# Substitutions in an antibody Fv against a DUF4625 domain protein

How should an antibody cover a surface where acidic side chains lie among exposed hydrophobic ones? Charged groups can form salt bridges there, but burying them costs hydration, while nonpolar groups must fit closely. This was the problem posed by a DUF4625 domain-containing protein from Bacteroidota.

Target sequence: MRYFIVLLSITLITFSCTKPNHTPEGPTDVRIRNITDQDFSNVFVDTGGGNHNYGNIAAGDETGYHRFEKAYPDAEVTVMINGEEYTTGKQDYTFATYIGPDKITYEVYILNPGQKKLAVDIILEGPIEDK

Starting Fv: VH: EVKLEESGGGLVQPGGSMKLSCAASGFDFEDNNMDWVRQSPEKGLEWVAEIYDKSSGYAIHYAESVKGRFTVSRDDSKSSVYLQMNSLRAEDTGIYYCSGKKQYYWGQGTLVTVSA VL: QVVLTQSPGIMSASPGEKVTITCSASSSKRETYWFQQKPGTSPKLWIYSRSNLASGVPARFRGSGSGTSYSLTISRMEAEDAATYYCQQKYLGIKTFGGGTKLEIK

Backbone model:
């Protein structure tokens, strides 16, 4: 009788005290790929979990990876093209979850050239490499 | 309470035109992209178009199957998105849904029948 | 354009069975979304960004995959899980659905 009550108490405490296991939120290694025919300069990226300036990315080129603490599937990206600023604008992360400990590529393309807007598509490259 | 309500569907002859409407409420419509998605028994779900929000310059993407025939537009003051369909074909027959906020919200759909 | 091939097209499962639905993509490493649709209702976002459950989705559902192959798994089938499931990917602003998998309860 007492063992049954203790088991029930332990079970209830375990259910009420334990949080669900969640995938770690990071770190995330992020590279940028310029899939346009325009050279980018002053490439600034905010993943929603950190920011970094990747410098210049020629048309069709990509960067190496930079390690962020966390990254969303979308990012705020700002570049200069021929002296003019192009941007994704602010991103809405409602209902979004951090990518987790993965390597990703943000592919950047021009969404609307008249209003100088960019968009990002993500490539999930695979698990992050420790060390 | 989020609601998306499609309207404007019905019977139309091939080569005809039709305009669908979707009225949205209960979320920040002006800050979100909106999609049109159609469904038929033969093809299942088929994405049709996306119109981006104001901060993205109201950019638009179309499925190749509708490009040049369909035009999406929006009116943020009425929280509404529209789909103008021209040169309709039998294969455009289906239920047309609007969807918003990264496809979390869906309307109930409006039936479009393209038949002689 | 991305081509998504779902497998199987139709399947049945008894309560308690493990169910796996597969989505094969012509493009590699893209984000994958899953939608559930029951007869007479609108689609519901079910799984986003490959493996994340949408709000209200039971924990028995799991999304996984890499490269060109992605799966939706139900650890133990329940009657309410009978529905048609669609995968979706986005590439350069163009969204594509798979052909759907109709899951029936035995």
């Amino acid at each position: 009788m007492r063992y049954f009550i203790v088991l029930l108490s332990i079970t209830l405490i375990t259910f009420s005290c334990t949080k669900p296991n969640h995938t770690p939120e990071g770190p995330t290694d992020v590279r940028i790929r310029n899939i346009t025919d325009q050279d980018f300069s002053n490439v600034f990226v905010d993943t929603g979990g950190g920011n970094h300036n990747y410098g210049n990315i020629a048309a069709g080129d990509e960067t190496g990876y930079h390690r962020f603490e966390k990254a969303y599937p979308d990012a705020e990206v700002t570049v200069m093209i021929n002296g003019e600023e192009y941007t994704t604008g602010k991103q809405d992360y409602t209902f979004a979850t951090y990518i987790g400990p993965d390597k990703i590529t943000y592919e950047v393309y021009i969404l609307n050239p008249g209003q100088k807007k960019l968009a990002v598509d993500i490539i999930l490259e695979g698990p992050i490499e420790d060390k | 309470e989020v609601k998306l309500e499609e309207s404007g569907g019905g019977l139309v002859q091939p080569g005809g035109s039709m305009k669908l409407s979707c009225a949205a409420s209960g979320f920040d419509f002006e800050d979100n992209n909106m999609d049109w998605v159609r469904q038929s028994p033969e093809k299942g779900l088929e994405w049709v178009a996306e119109i981006y929000d104001k901060s993205s310059g109201y950019a638009i993407h179309y499925a190749e199957s509708v490009k040049g025939r369909f035009t999406v537009s929006r009116d943020d003051s009425k929280s509404s998105v529209y789909l103008q369909m021209n040169s309709l074909r039998a294969e455009d027959t289906g239920i047309y849904y609007c969807s918003g906020k990264k496809q979390y919200y869906w309307g109930q759909g409006t039936l479009v029948t393209v038949s002689a | 354009q991305v081509v998504l091939t779902q497998s199987p097209g139709i399947m049945s499962a008894s309560p308690g069975e493990k169910v796996t639905i597969t989505c094969s993509a012509s493009s590699s490493k893209r984000e994958t979304y899953w939608f559930q649709q029951k007869p007479g209702t609108s689609p519901k976002l079910w799984i986003y960004s490959r493996s994340n459950l949408a709000s209200g989705v039971p924990a028995r559902f799991r999304g996984s995959g890499s490269g060109t192959s992605y799966s939706l798994t139900i650890s133990r089938m329940e009657a309410e899980d009978a529905a048609t499931y669609y995968c979706q990917q986005k590439y350069l602003g163009i969204k594509t659905f798979g052909g759907g998998t109709k899951l029936e309860i035995k």

All structures and effects described here were predicted, and none was measured. HC and LC denote the antibody's heavy and light chains, numbered sequentially along each chain; residues without either label belong to the target. Each mutant was made from, and compared with, the best design so far, called the working design.

## HC Ala59Gln and HC Lys102His

HC Ala59 in CDR-H2 rested against Leu111, while HC Lys102 in CDR-H3 formed a salt bridge with Asp74 and a hydrogen bond to the Asp92 backbone. Replacing both reduced predicted binding. The glutamine still reached Leu111, but the histidine had no stable partner. Losing the long, charged lysine was a plausible cause, although neither substitution was tested alone.

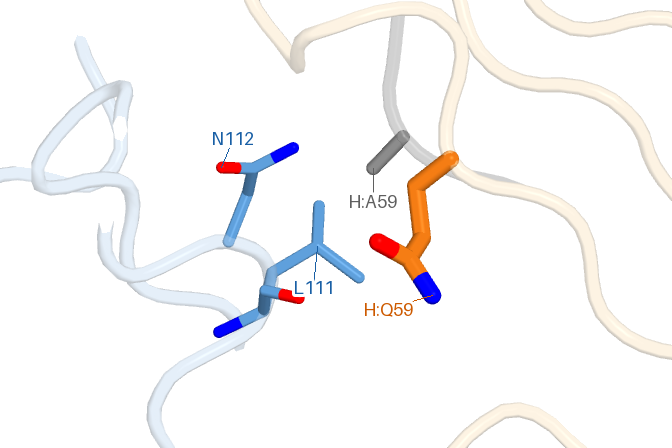
HC Ala59Gln beside Leu111 and Asn112, with the old side chain in gray, the new one in orange and target residues in blue. The close-ups each come from a single predicted structure, whose polar contacts are dashed; some don't hold up in repeat predictions, and the text doesn't count them.

## HC Glu30Lys

HC Glu30 in CDR-H1 made no lasting contact with the target. Reversing its charge left predicted binding unchanged. The lysine also found no partner, suggesting that charge mattered little this far from the surface.

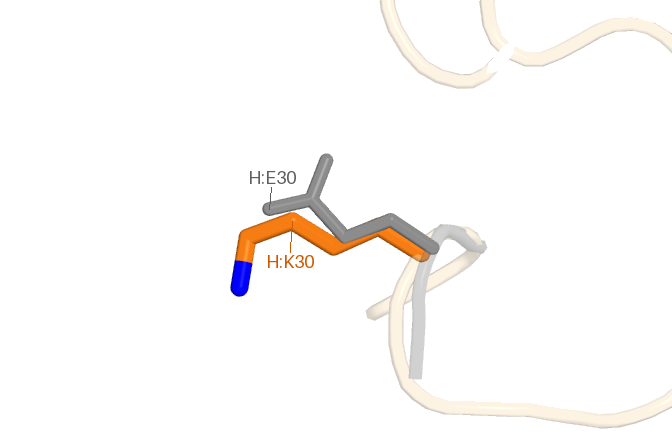
HC Glu30Lys, with no target residue near enough to be drawn.

## HC Tyr104Leu and LC Gly93Tyr

HC Tyr104 lay against Phe95 and hydrogen-bonded to its backbone; LC Gly93 in CDR-L3 used its own backbone to bond to Tyr109. The double mutant showed a predicted loss. Leucine kept the Phe95 packing but lacked a hydroxyl, and the new tyrosine only grazed Tyr109. Both hydrogen bonds disappeared, along with those from HC Lys102 and LC Tyr48 to the target backbone, apparently outweighing contacts gained elsewhere.

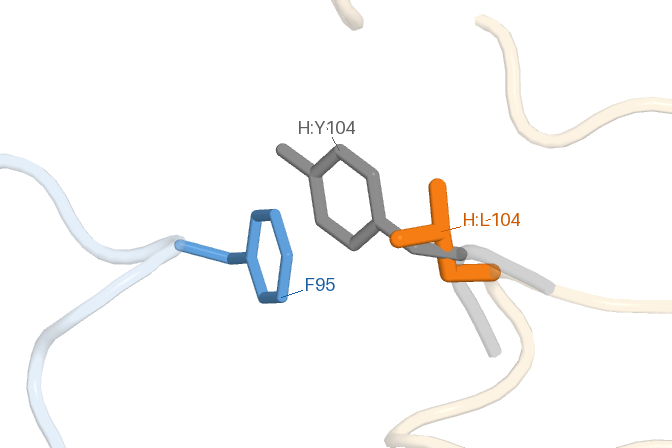
HC Tyr104Leu next to Phe95.

## HC Ser55Asp

The backbone of HC Ser55 in CDR-H2 hydrogen-bonded to Lys117. With aspartate here, predicted binding stayed about level. That bond survived and another formed to the Lys90 backbone, perhaps repaying only the cost of dehydrating a carboxylate. The starting Fv remained the working design.

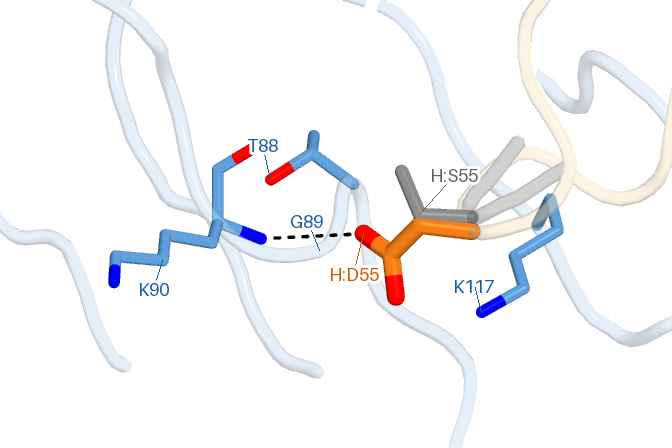
HC Ser55Asp near Thr88, Gly89, Lys90 and Lys117.

## LC Glu31Ile and LC Leu92Lys

LC Glu31 in CDR-L1 sat against Ile122. LC Leu92 touched Ile35 and Tyr109, and its backbone bonded to Asp121. Together, the substitutions gave a predicted gain and entered the working design.

Isoleucine contacted Pro73 as well as Ile122, while lysine preserved the leucine's contacts. HC Ser55 and HC Ser56 also gained hydrogen bonds to Lys117 and Asn112, respectively. Removing a carboxylate from a nonpolar patch probably helped, and positive charge may have suited the acidic surroundings, but the contributions were not separated.

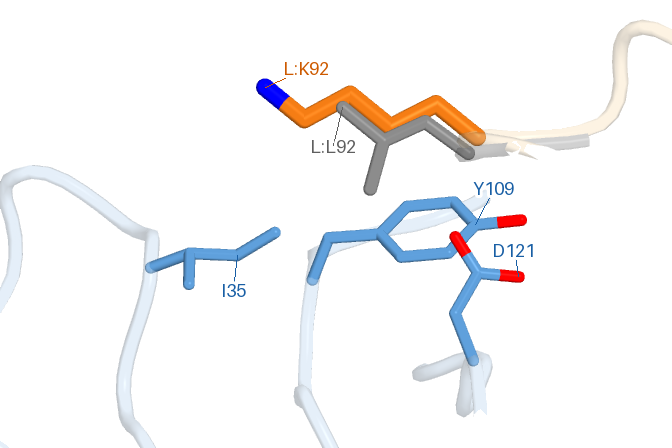
LC Leu92Lys among Ile35, Tyr109 and Asp121.

## LC Arg50Lys

LC Arg50 in CDR-L2 leaned on Asp102 and formed a salt bridge with it. Lysine made no appreciable difference to predicted binding, so arginine stayed. The salt bridge persisted, suggesting that either cation could serve.

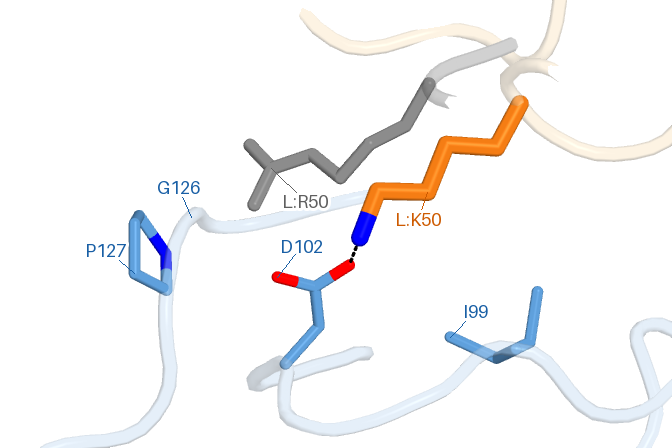
LC Arg50Lys with Ile99, Asp102, Gly126 and Pro127.

## HC Ser55Gln and HC Tyr105Trp

HC Ser55 now hydrogen-bonded to Lys117 through its side chain, and HC Tyr105 in CDR-H3 lay against Phe95. Predicted binding was weaker with both enlarged. Glutamine made the same bonds as the earlier aspartate, and tryptophan still met Phe95. The contacts offered no clear explanation.

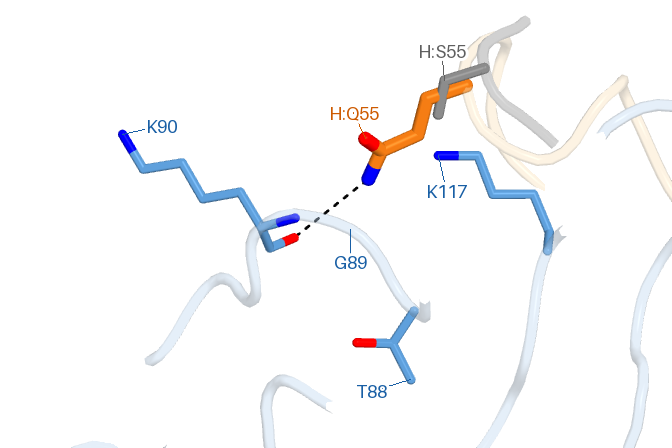
HC Ser55Gln near Thr88, Gly89, Lys90 and Lys117.

## LC Lys29Gly and LC Ile31Leu

LC Lys29 touched Ile123 and Glu125, formed a salt bridge with the latter, and paired backbone to backbone with Leu124. LC Ile31 contacted Pro73 and Ile122. This mutant was superior by the score and became the working design.

Glycine retained only the backbone pairing, so the salt bridge was dispensable in this combination. Leucine added Leu124 to its partners. Its branching farther from the backbone may have fitted the patch better, or glycine may have let the loop settle. In CDR-H2, the recently gained serine bonds disappeared, and the HC Gly57 backbone bonded to Asn112.

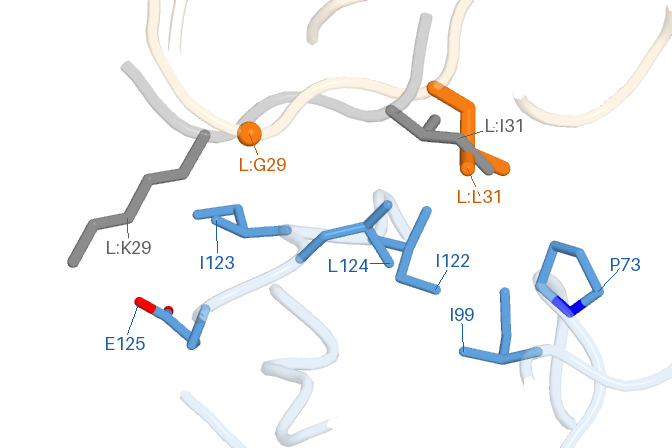
LC Ile31Leu and LC Lys29Gly near Pro73, Ile99 and the stretch from Ile122 to Glu125.

## LC Ala54Met

LC Ala54 in CDR-L2 had no regular target partner. Predicted binding was unchanged by methionine, which was not kept. It did reach Phe95, but a flexible side chain on an already well-covered ring may have added little.

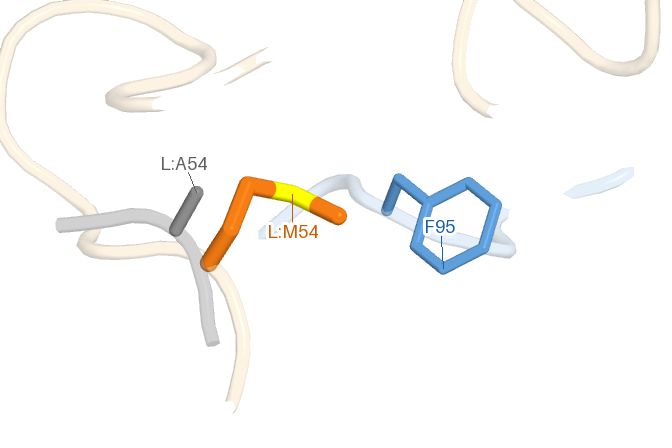
LC Ala54Met beside Phe95.

## HC Ser56Asn and HC Lys101His

HC Ser56 only brushed Thr88, Leu111 and Lys117, while HC Lys101 lay along Thr94 and Phe95. The mutant scored about the same as the working design and was set aside. Asparagine settled against Leu111 and histidine kept the lysine's contacts, suggesting that HC position 101 mainly supplied packing at this stage.

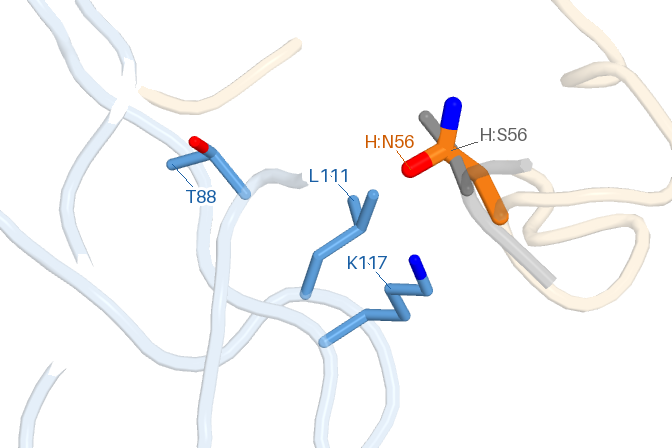
HC Ser56Asn near Thr88, Leu111 and Lys117.

## LC Arg30Ile and LC Tyr91Glu

LC Arg30 in CDR-L1 formed a salt bridge with Glu107 and rested on Ile123. LC Tyr91 in CDR-L3 lightly touched Glu107 and Asp121. A predicted loss followed, and the pair was dropped. Isoleucine only skimmed Ile122, glutamate only skimmed Asp121, and LC Gly93 lost its bond to Tyr109. Placing a carboxylate near the target's acids may have caused repulsion, though the isoleucine could also have fitted poorly.

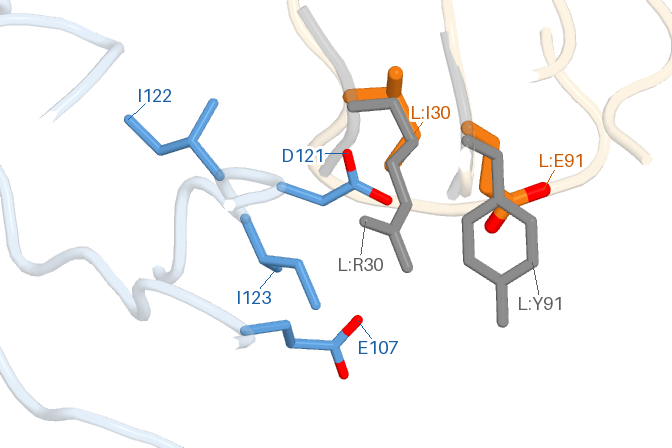
LC Arg30Ile and LC Tyr91Glu facing Glu107, Asp121, Ile122 and Ile123.

## HC Ser56Asn

HC Ser56, loosely touching Thr88, Leu111 and Lys117, was next replaced on its own. Predicted binding was essentially unchanged, and serine stayed. Asparagine again met Leu111, a contact that seemed worth little.

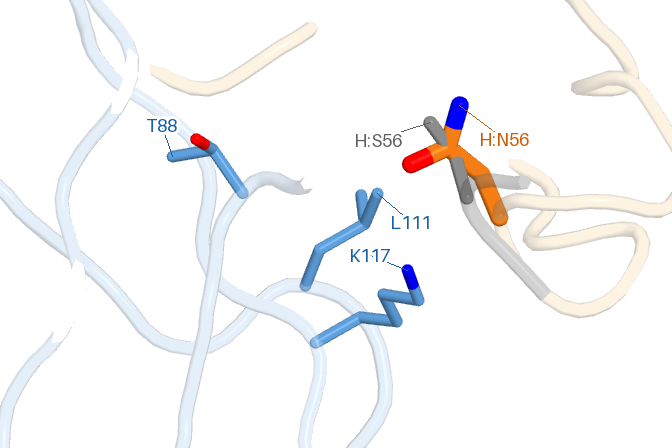
HC Ser56Asn alone, with Thr88, Leu111 and Lys117.

## HC Tyr105Ser and LC Ser28Ala

HC Tyr105 packed against Phe95, whereas LC Ser28 in CDR-L1 just grazed Ile123. Predicted binding was much weaker in this mutant, which was discarded. The new serine made no stable target contact, HC Lys101 lost its packing on Thr94, and alanine remained marginal. Removing the aromatic ring was the likelier cause, although it was not isolated.

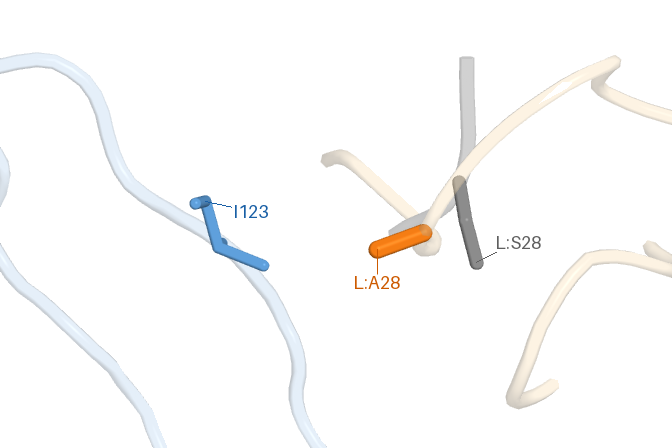
LC Ser28Ala next to Ile123.

## LC Arg30Leu

LC Arg30 still paired with Glu107 and lay against Ile123. Leucine improved predicted binding and joined the working design. It touched Ile122 and Ile123 only lightly, but LC Tyr91 now hydrogen-bonded to Glu107 and packed against it and Asp121. Removing the arginine may have freed Glu107 for the tyrosine, an option unavailable to the earlier mutant carrying LC Tyr91Glu.

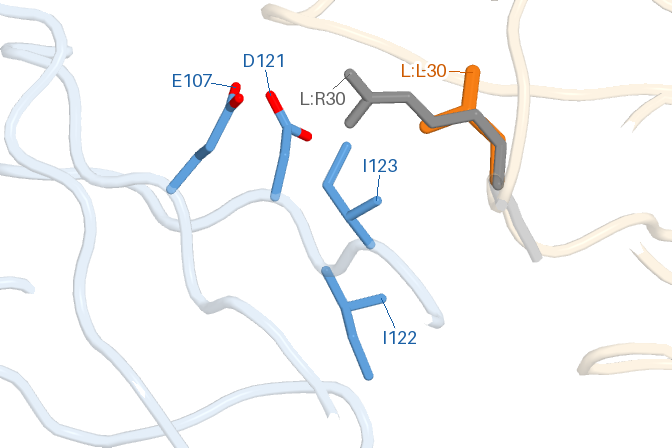
LC Arg30Leu with Glu107, Asp121, Ile122 and Ile123.

## What the predictions favored

The best design carried LC Lys29Gly, Arg30Leu, Glu31Leu and Leu92Lys with an unaltered HC. Its predicted binding was far stronger than the starting Fv's, and its interface was modelled with confidence.

Best design: VH: EVKLEESGGGLVQPGGSMKLSCAASGFDFEDNNMDWVRQSPEKGLEWVAEIYDKSSGYAIHYAESVKGRFTVSRDDSKSSVYLQMNSLRAEDTGIYYCSGKKQYYWGQGTLVTVSA VL: QVVLTQSPGIMSASPGEKVTITCSASSSGLLTYWFQQKPGTSPKLWIYSRSNLASGVPARFRGSGSGTSYSLTISRMEAEDAATYYCQQKYKGIKTFGGGTKLEIK

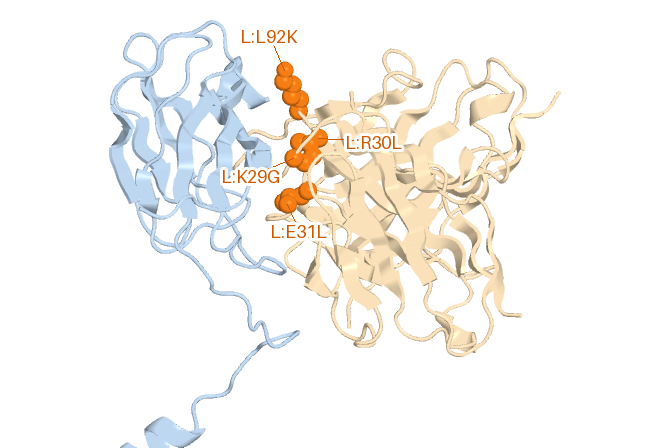
The final complex, with the target in pale blue, the Fv in pale orange and side chains that differ from the start as orange spheres.

The predictions favored an uncharged CDR-L1 tip: glycine at LC 29 pairing with the Leu124 backbone, leucine at LC 30, and leucine at LC 31 covering Pro73, Ile122 and Leu124. The target's acids were met by LC Tyr91 at Glu107, the LC Lys92 backbone at Asp121, and a cation at LC 50 for Asp102. LC Gly93 bonded to Tyr109, while HC Tyr52 and HC Ala59 covered Leu111.

Around Phe95, the favored arrangement kept HC Tyr104 and LC Tyr48, with HC Lys102 bonding to the nearby Asp92 backbone. HC Tyr105 also appeared worth keeping, although its contact was not evident in the final model. Judging from paired substitutions, the changes to avoid were removing the CDR-H3 tyrosines or HC Lys102, adding bulk at LC 93 and placing an acid at LC 91. Extra peripheral contacts alone brought no predicted gain.